Target, a Big-1 domain-containing protein from Planctomycetota (possibly a single domain of it): MKLVNRKSMFFYLMCIGILFMNSCAQTPPYGEAIKIIVTPHKLSICSGSEDTIFVKLLDKEGGPLFGMEVKAVSTSPTVATVTPGALTDATGKATFTVKGISPGATTIVLSVAGQKATMEVIFIEH

Starting design, a 66-residue helical minibinder: SFRERMKEMAAQVDDPFELIDLIGLLIRNARAFRDDPEIRRKYLEAIEIYMERLVEAIEEEEEANQ

The two are predicted to dock like this:
Amino acid sequence: MKLVNRKSMFFYLMCIGILFMNSCAQTPPYGEAIKIIVTPHKLSICSGSEDTIFVKLLDKEGGPLFGMEVKAVSTSPTVATVTPGALTDATGKATFTVKGISPGATTIVLSVAGQKATMEVIFIEH
Amino acid sequence: SFRERMKEMAAQVDDPFELIDLIGLLIRNARAFRDDPEIRRKYLEAIEIYMERLVEAIEEEEEANQ
Repeated sequence: MKLVNRKSMFFYLMCIGILFMNSCAQTPPYGEAIKIIVTPHKLSICSGSEDTIFVKLLDKEGGPLFGMEVKAVSTSPTVATVTPGALTDATGKATFTVKGISPGATTIVLSVAGQKATMEVIFIEH
Repeated sequence: SFRERMKEMAAQVDDPFELIDLIGLLIRNARAFRDDPEIRRKYLEAIEIYMERLVEAIEEEEEANQ
């Protein structure tokens, strides 16, 4: 087992403890490689209508991710459906259509390249 | 699949200079993920696809200029 040679041991040494990481310093496992930005953050529509959401993907340096497949799932598809997948364009943007089916609330869950980002998107009927 | 969708996207671009710009963006994306082999490998595959398309587009332009 040669990987032990490295010093990057600090990761099991921990920082360890450190893990511990104090509110600001106590971080969960290292963050995700892809930053997922959904616009809008909230969508309020009447049932039976359609609207568009945009997902922008950025790397850790803020650069756009071209050609990434973003998958989307509605947790309550009887309330609203969403385009199941789209590729990002050269600006890092993928477009999804949300279609209201019946009154209620649902959450759209987005998945990218084996990394899952869960966010709460609630459609509120008024 | 990813490979098929990338080929479809690349096939829609005919201008060799636009293809060069897109390849540059893909290279930058691959560099940004040097610590994530799975994502980096997908970008390297995309670069291969766009390079093949670039060669085709140049050949088409040369034939059109005969």

The starting site centred on a target loop carrying Pro64, Leu65 and Phe66, and the strand that continues through Gly67, Met68 and Glu69. All three binder helices touched the aromatic ring of Phe66, while the target's Ile34, Leu87 and Ala90 offered further nonpolar surface.

Every structure and outcome here came from computation, and none from experiment. Each candidate was made from the parent, the best design so far, and its mutations were kept only if it ranked higher.

## Candidate 1: position 29

Methionine in place of the binder's Asn29 was predicted to be far worse. From the second helix, Asn29 had hydrogen-bonded to the backbone of target Pro64 and Phe66 and rested against Leu65. With methionine, no reliable complex emerged. An amide can both donate and accept hydrogen bonds, and a thioether probably could not satisfy the loop's backbone in the same way.

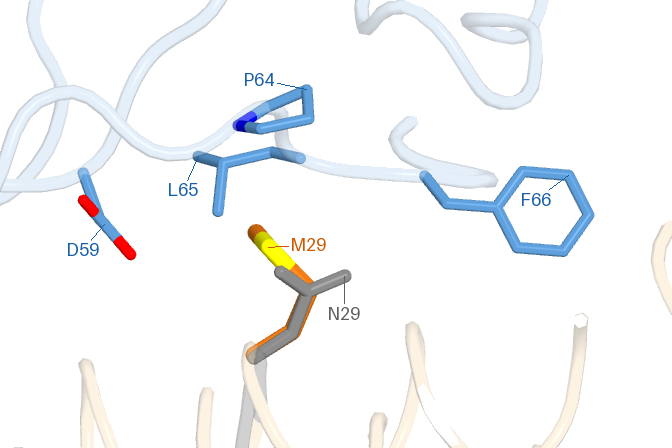
Methionine (orange) in place of Asn29 (gray), overlaid on the parent's pose, with target Asp59, Pro64, Leu65 and Phe66 in blue. Here and below, any dashes link polar atoms that lie close in one sampled model; the text counts only contacts that most of the models share.

## Candidate 2: position 44

With tyrosine in place of the binder's Leu44, predicted binding appeared enhanced. Neither side chain at this third-helix position made lasting contact with the target, so the contacts did not explain the gain. The binder did sit differently, which suggested an indirect effect. Tyr44 was carried forward.

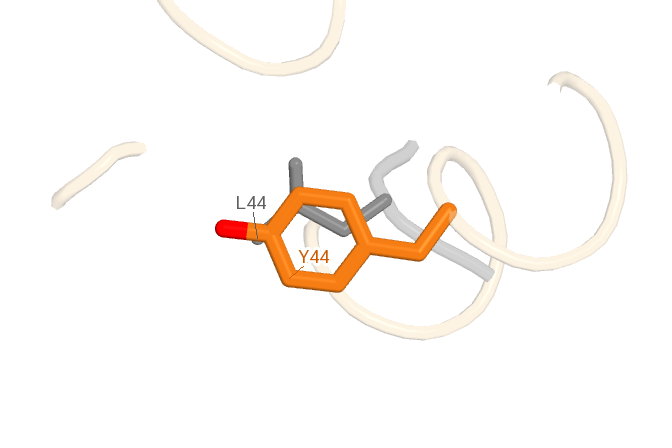
Tyrosine in place of Leu44, with no target residue near enough to show.

## Candidate 3: position 26

With phenylalanine in place of Leu26, the binder was predicted to rank far below the parent. Leu26, on the second helix, had lain against target Phe66, whereas the variant could not be placed with confidence. Aromatic rings often pair well, but here a second ring may have needed more room than the leucine had occupied.

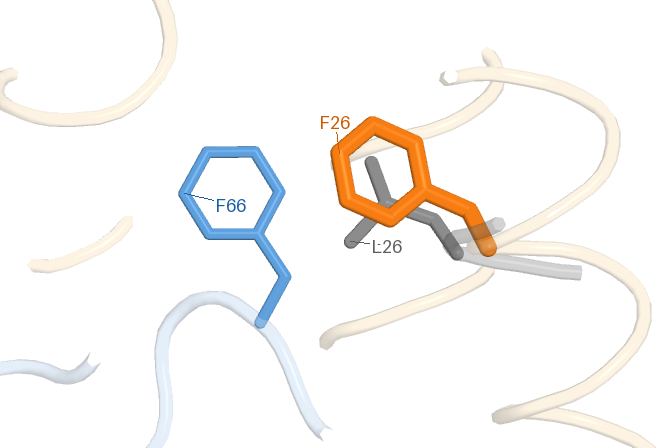
Phenylalanine in place of Leu26, beside target Phe66.

## Candidate 4: position 39

The variant with phenylalanine in place of the binder's Ile39 was expected to bind far less avidly than the parent. Ile39, on the third helix, had touched target Ala113. The ring kept that contact and reached Met68 too, but the pose moved. Its bulk may have pushed the binder out of a better fit, at a cost the added contact could not repay.

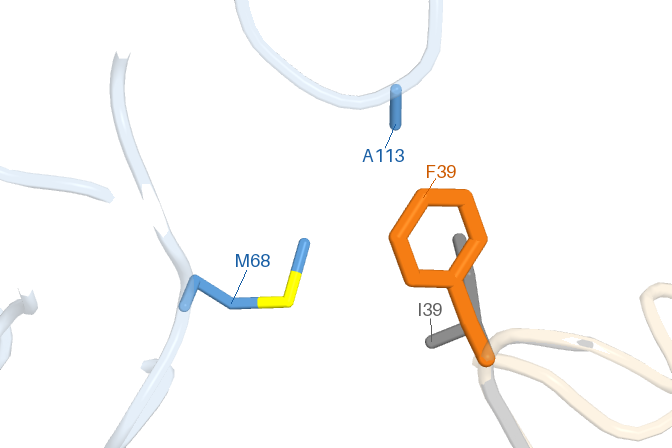
Phenylalanine in place of Ile39, near target Met68 and Ala113.

## Candidate 5: positions 2 and 29

With glutamine in place of the binder's Phe2 and tyrosine in place of Asn29, modelled recognition of the target was far poorer. Phe2, on the first helix, had only grazed target Gly67, while Asn29 had bonded to the loop's backbone. No dependable pose remained. The mutations were not separated, although the methionine result made the loss of Asn29 the likelier cause.

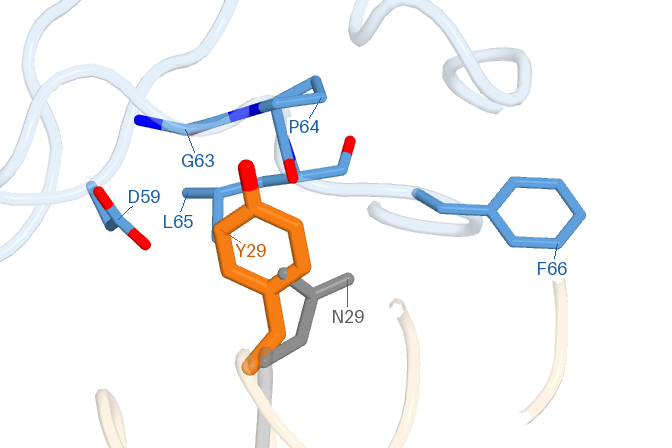
Tyrosine in place of Asn29, overlaid near target Pro64, Leu65 and Phe66.

## Candidate 6: positions 25 and 50

For phenylalanine in place of the binder's Leu25 together with leucine in place of Tyr50, the prediction was far worse. Leu25, on the second helix, had fitted against target Pro64, Phe66 and Ala90, and Tyr50 had met Phe66 from the third. The variant's placement was uncertain. Enlarging one neighbour of Phe66 and shrinking another plausibly distorted its pocket, though either might have sufficed.

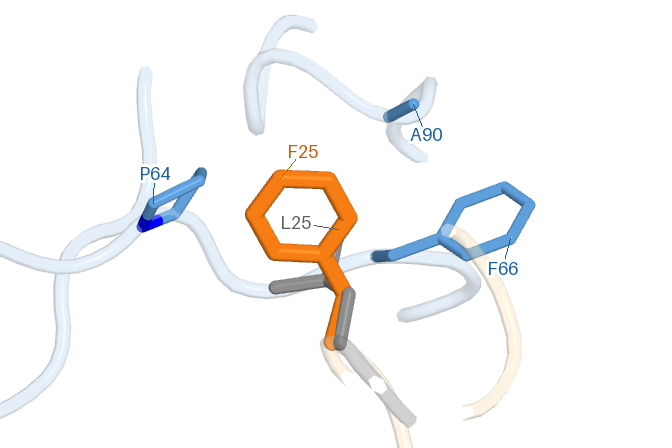
Phenylalanine in place of Leu25, overlaid near target Pro64, Phe66 and Ala90.

## Candidate 7: positions 25 and 26

In the presence of tyrosine in place of the binder's Leu25 and histidine in place of Leu26, predicted binding appeared greatly diminished. Both leucines had bordered target Phe66, and without them no convincing complex formed. Two stiff rings bearing polar atoms probably suited this greasy patch poorly, but their separate effects were unknown.

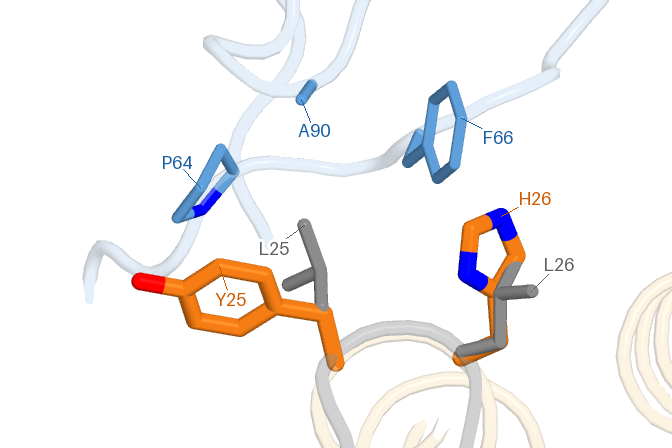
Tyrosine and histidine in place of Leu25 and Leu26, overlaid near target Pro64, Phe66 and Ala90.

## Candidate 8: positions 22 and 43

With glutamine in place of Leu22 and tryptophan in place of Tyr43, the binder was expected to rank far below the parent. Leu22, on the second helix, had touched target Phe66. Tyr43, on the third, had hydrogen-bonded to that residue's backbone and leaned on Met68. The variant had no trustworthy pose. Glutamine brought polarity to a nonpolar contact, and tryptophan lacked the tyrosine hydroxyl, so either could have been responsible.

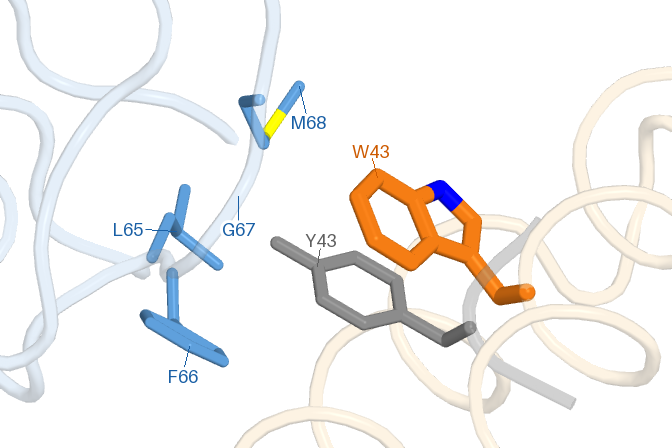
Tryptophan in place of Tyr43, near target Leu65, Phe66, Gly67 and Met68.

## Candidate 9: position 33

The variant with valine in place of the binder's Phe33 was predicted to bind less avidly than the parent. From the second helix, the ring had covered target Ala33, Ile34 and Leu65, whereas valine merely brushed Leu65. The pose shifted, bringing binder Asp35 onto target Tyr30 and binder Ile39 onto Met68. These contacts apparently did not make up for the shorter side chain.

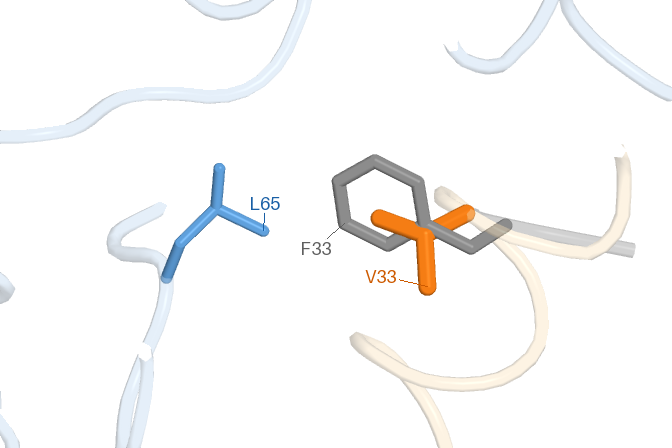
Valine in place of Phe33, beside target Leu65.

## Candidate 10: position 33

With aspartate in place of the binder's Phe33, computed recognition of the target was far poorer. The ring's contacts with target Ala33, Ile34 and Leu65 gave way to an unresolved pose. Burying a carboxylate among nonpolar groups means stripping away its water without compensation, which may explain why aspartate fared worse than valine.

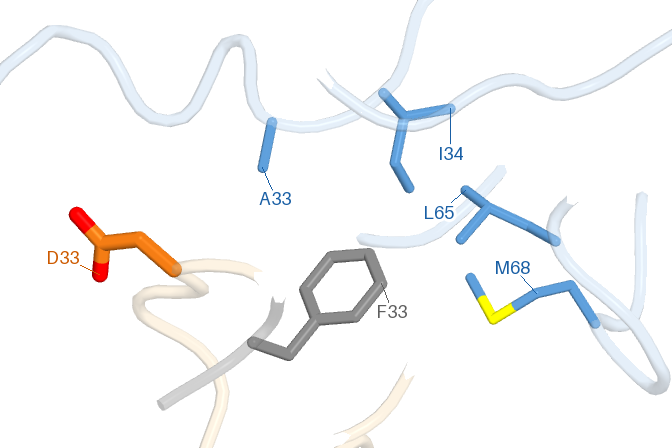
Aspartate in place of Phe33, overlaid near target Ala33, Ile34, Leu65 and Met68.

## Candidate 11: position 22

Arginine in place of the binder's Leu22 drew a prediction of worse binding. It preserved leucine's contact with target Phe66 and also reached Ala90. Arginine's hydrocarbon stem can partly imitate leucine, but its charged tip found no acidic partner on the target and was probably unwelcome beside these nonpolar residues.

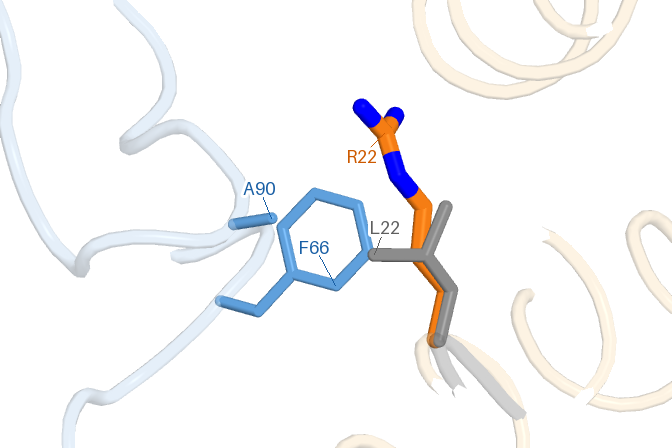
Arginine in place of Leu22, near target Phe66 and Ala90.

## Candidate 12: position 9

With aspartate in place of the binder's Met9, predicted binding appeared essentially unaffected. Methionine had reached target Phe66 from the first helix. Aspartate lost this contact and only skimmed Leu87, while binder Phe2 picked up target Glu69. The position may lie near enough to the rim for a charge to stay in water. The parent kept its methionine.

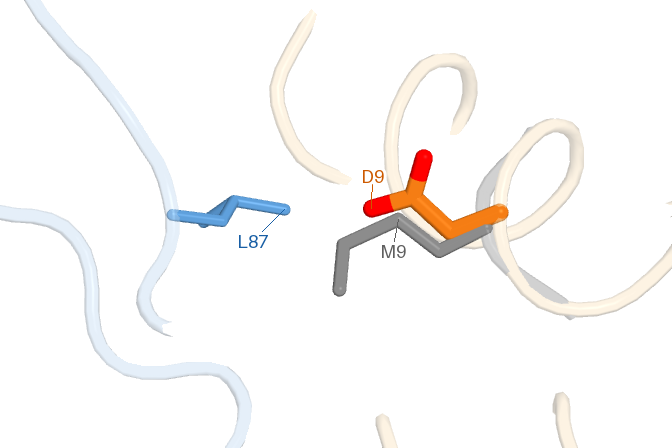
Aspartate in place of Met9, beside target Leu87.

## Candidate 13: position 26

With tryptophan in place of Leu26, the binder likely ranked far below the parent in predicted strength. The contact with target Phe66 was gone, along with any well-defined pose. Every ring tried here, including histidine in a double mutation, had coincided with a large decline, suggesting a space shaped for leucine.

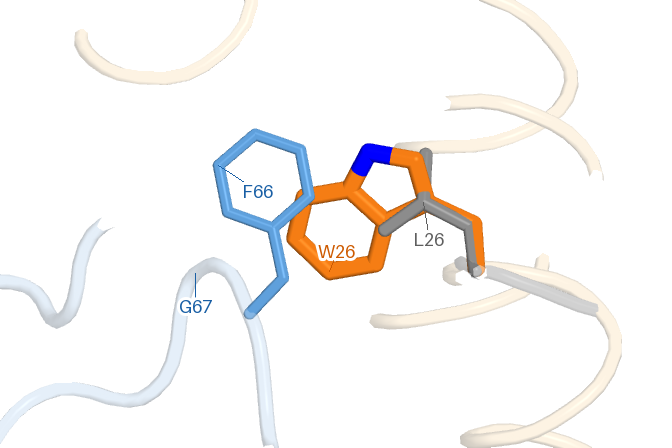
Tryptophan in place of Leu26, overlaid near target Phe66 and Gly67.

## Candidate 14: position 43

The variant with glutamate in place of the binder's Tyr43 was expected to bind far less avidly. The hydrogen bond to target Phe66 disappeared, and glutamate only grazed Gly67 and Met68. As the pose moved, binder Leu25 left Pro64 and Ala90, and Asn29 lost its bond to Pro64.

New contacts formed: binder Arg5 bonded to the backbone of target Gly85, Ile39 met Met68, and Lys42 made a salt bridge with Glu69. They did not compensate, which suggested that Tyr43 had helped hold the whole loop in register.

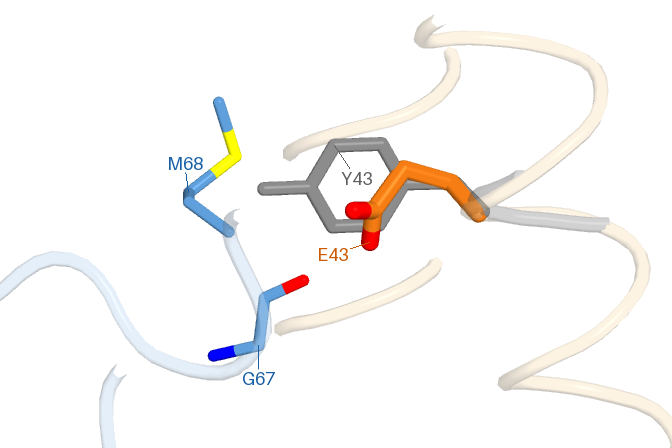
Glutamate in place of Tyr43, near target Gly67 and Met68.

## Candidate 15: position 33

In the variant with tryptophan in place of the binder's Phe33, modelled recognition was poorer. The larger ring retained target Ile34 and gained Ala113, but gave up Ala33 and Leu65, while binder Ile39 gained Met68. Since valine had also fallen short, the patch seemed to favor a particular size and shape.

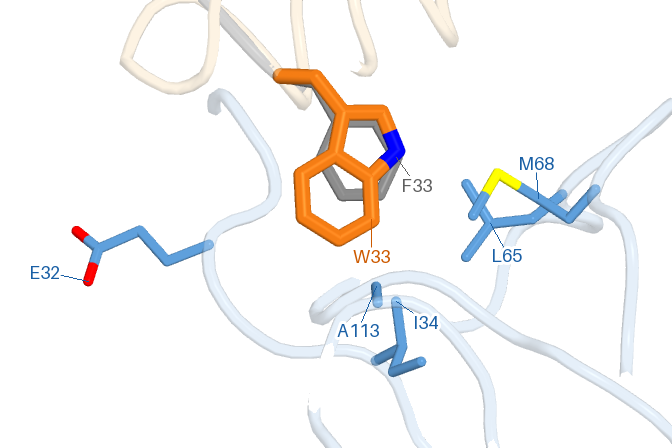
Tryptophan in place of Phe33, near target Ile34, Leu65, Met68 and Ala113.

## Candidate 16: positions 2 and 40

Tyrosine in place of the binder's Phe2, combined with histidine in place of Arg40, was predicted to be better. Where phenylalanine had hardly reached target Gly67, tyrosine hydrogen-bonded to its backbone and lay against Leu87. Position 40, on the third helix, had no persistent target contact before or after.

The pose also shifted: binder Pro16 and Phe17 met Tyr12 on the target's N-terminal helix, and Phe17 met Phe11 too. The added hydroxyl offered a plausible explanation, but neither mutation was tested alone. Both were carried forward.

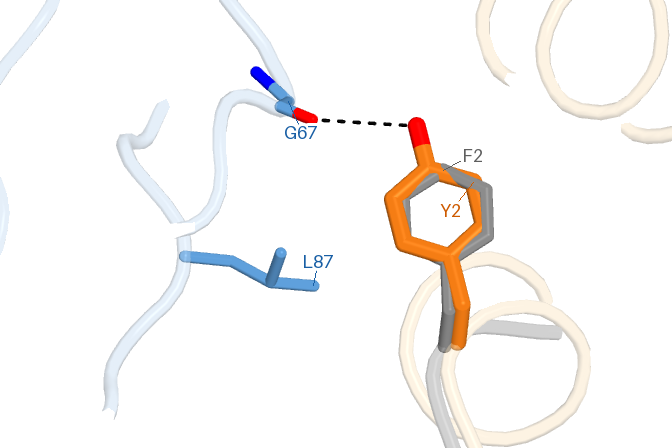
Tyrosine in place of Phe2, near target Gly67 and Leu87.

## Candidate 17: position 32

In the presence of leucine in place of the binder's Ala32, computed binding appeared enhanced. Alanine, on the second helix, had made only glancing contact with target Tyr30. Leucine settled against Pro28, and the neighbouring binder Arg31 gained target Thr27. The longer nonpolar side chain probably filled spare room beside this loop. Leu32 joined the parent.

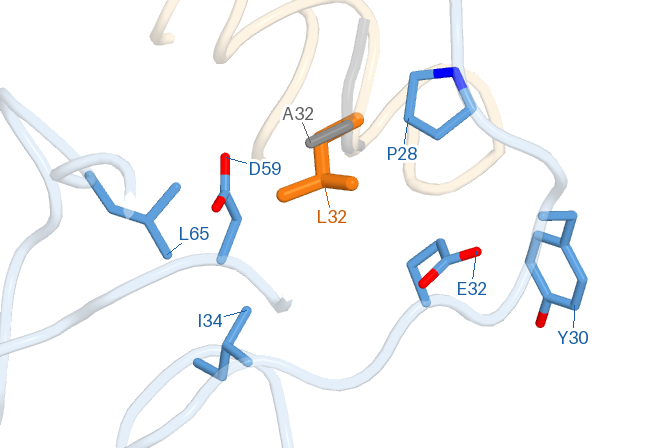
Leucine in place of Ala32, near target Pro28, Tyr30, Ile34 and Leu65.

## Candidate 18: position 33

With isoleucine in place of Phe33, the binder was predicted to rank below the parent. Phenylalanine in this parent had spanned target Ile34, Leu65 and Met68, and isoleucine reached only the first two. Binder Arg28 and Leu32 gained target Asp59, the former through a salt bridge, and Arg31 traded Thr27 for a backbone bond to Ser23. Binder Val55 and Ile58 lost the target's Met9. Hydrophobicity alone apparently could not replace the flat ring's coverage.

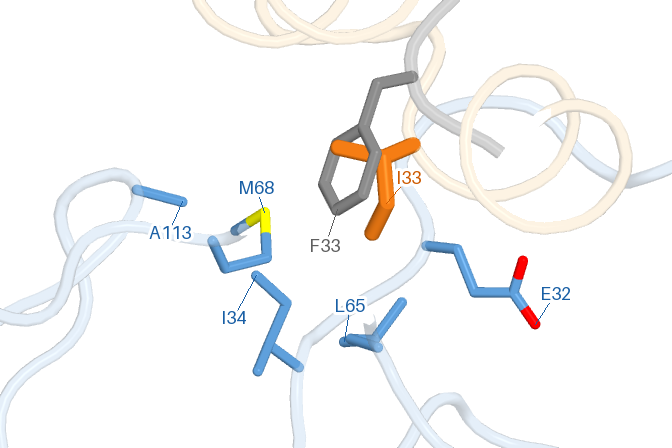
Isoleucine in place of Phe33, near target Ile34, Leu65, Met68 and Ala113.

## The final design

Candidate 17 was the best overall: SYRERMKEMAAQVDDPFELIDLIGLLIRNARLFRDDPEIHRKYYEAIEIYMERLVEAIEEEEEANQ

It carried Tyr2, Leu32, His40 and Tyr44. It was predicted to bind far better than the starting design, and its interface was modelled with confidence.

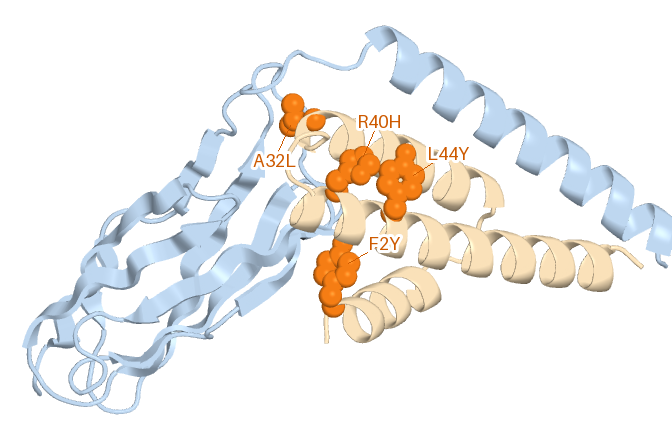
The final complex, with the target pale blue, the binder pale orange and the side chains that differ from the start as orange spheres.

## What the target wanted

The predictions favored a close nonpolar enclosure around target Phe66, built from binder Leu22, Leu25, Leu26 and Tyr50, although positions 25 and 50 were changed only in double mutations. They also favored side chains able to hydrogen-bond to the adjoining backbone: asparagine at 29, tyrosine at 43 and, less certainly, tyrosine at 2.

Around that centre, the preferred binder residues were phenylalanine at 33, leucine at 32 and isoleucine at 39, with Arg5 paired to target Glu69. Tyr44 helped without a steady contact, and position 9 tolerated aspartate. In the final model, binder residues including Phe17, Ile20, Ile23, Leu54 and Ile58 also covered the target's N-terminal helix, though none of these was mutated.

The predictions argued against rings at binder positions 26 and 39, charges at 22, 33 and 43, and giving up the amide at 29. Extra contacts did not rescue candidates that disturbed the fit at these positions.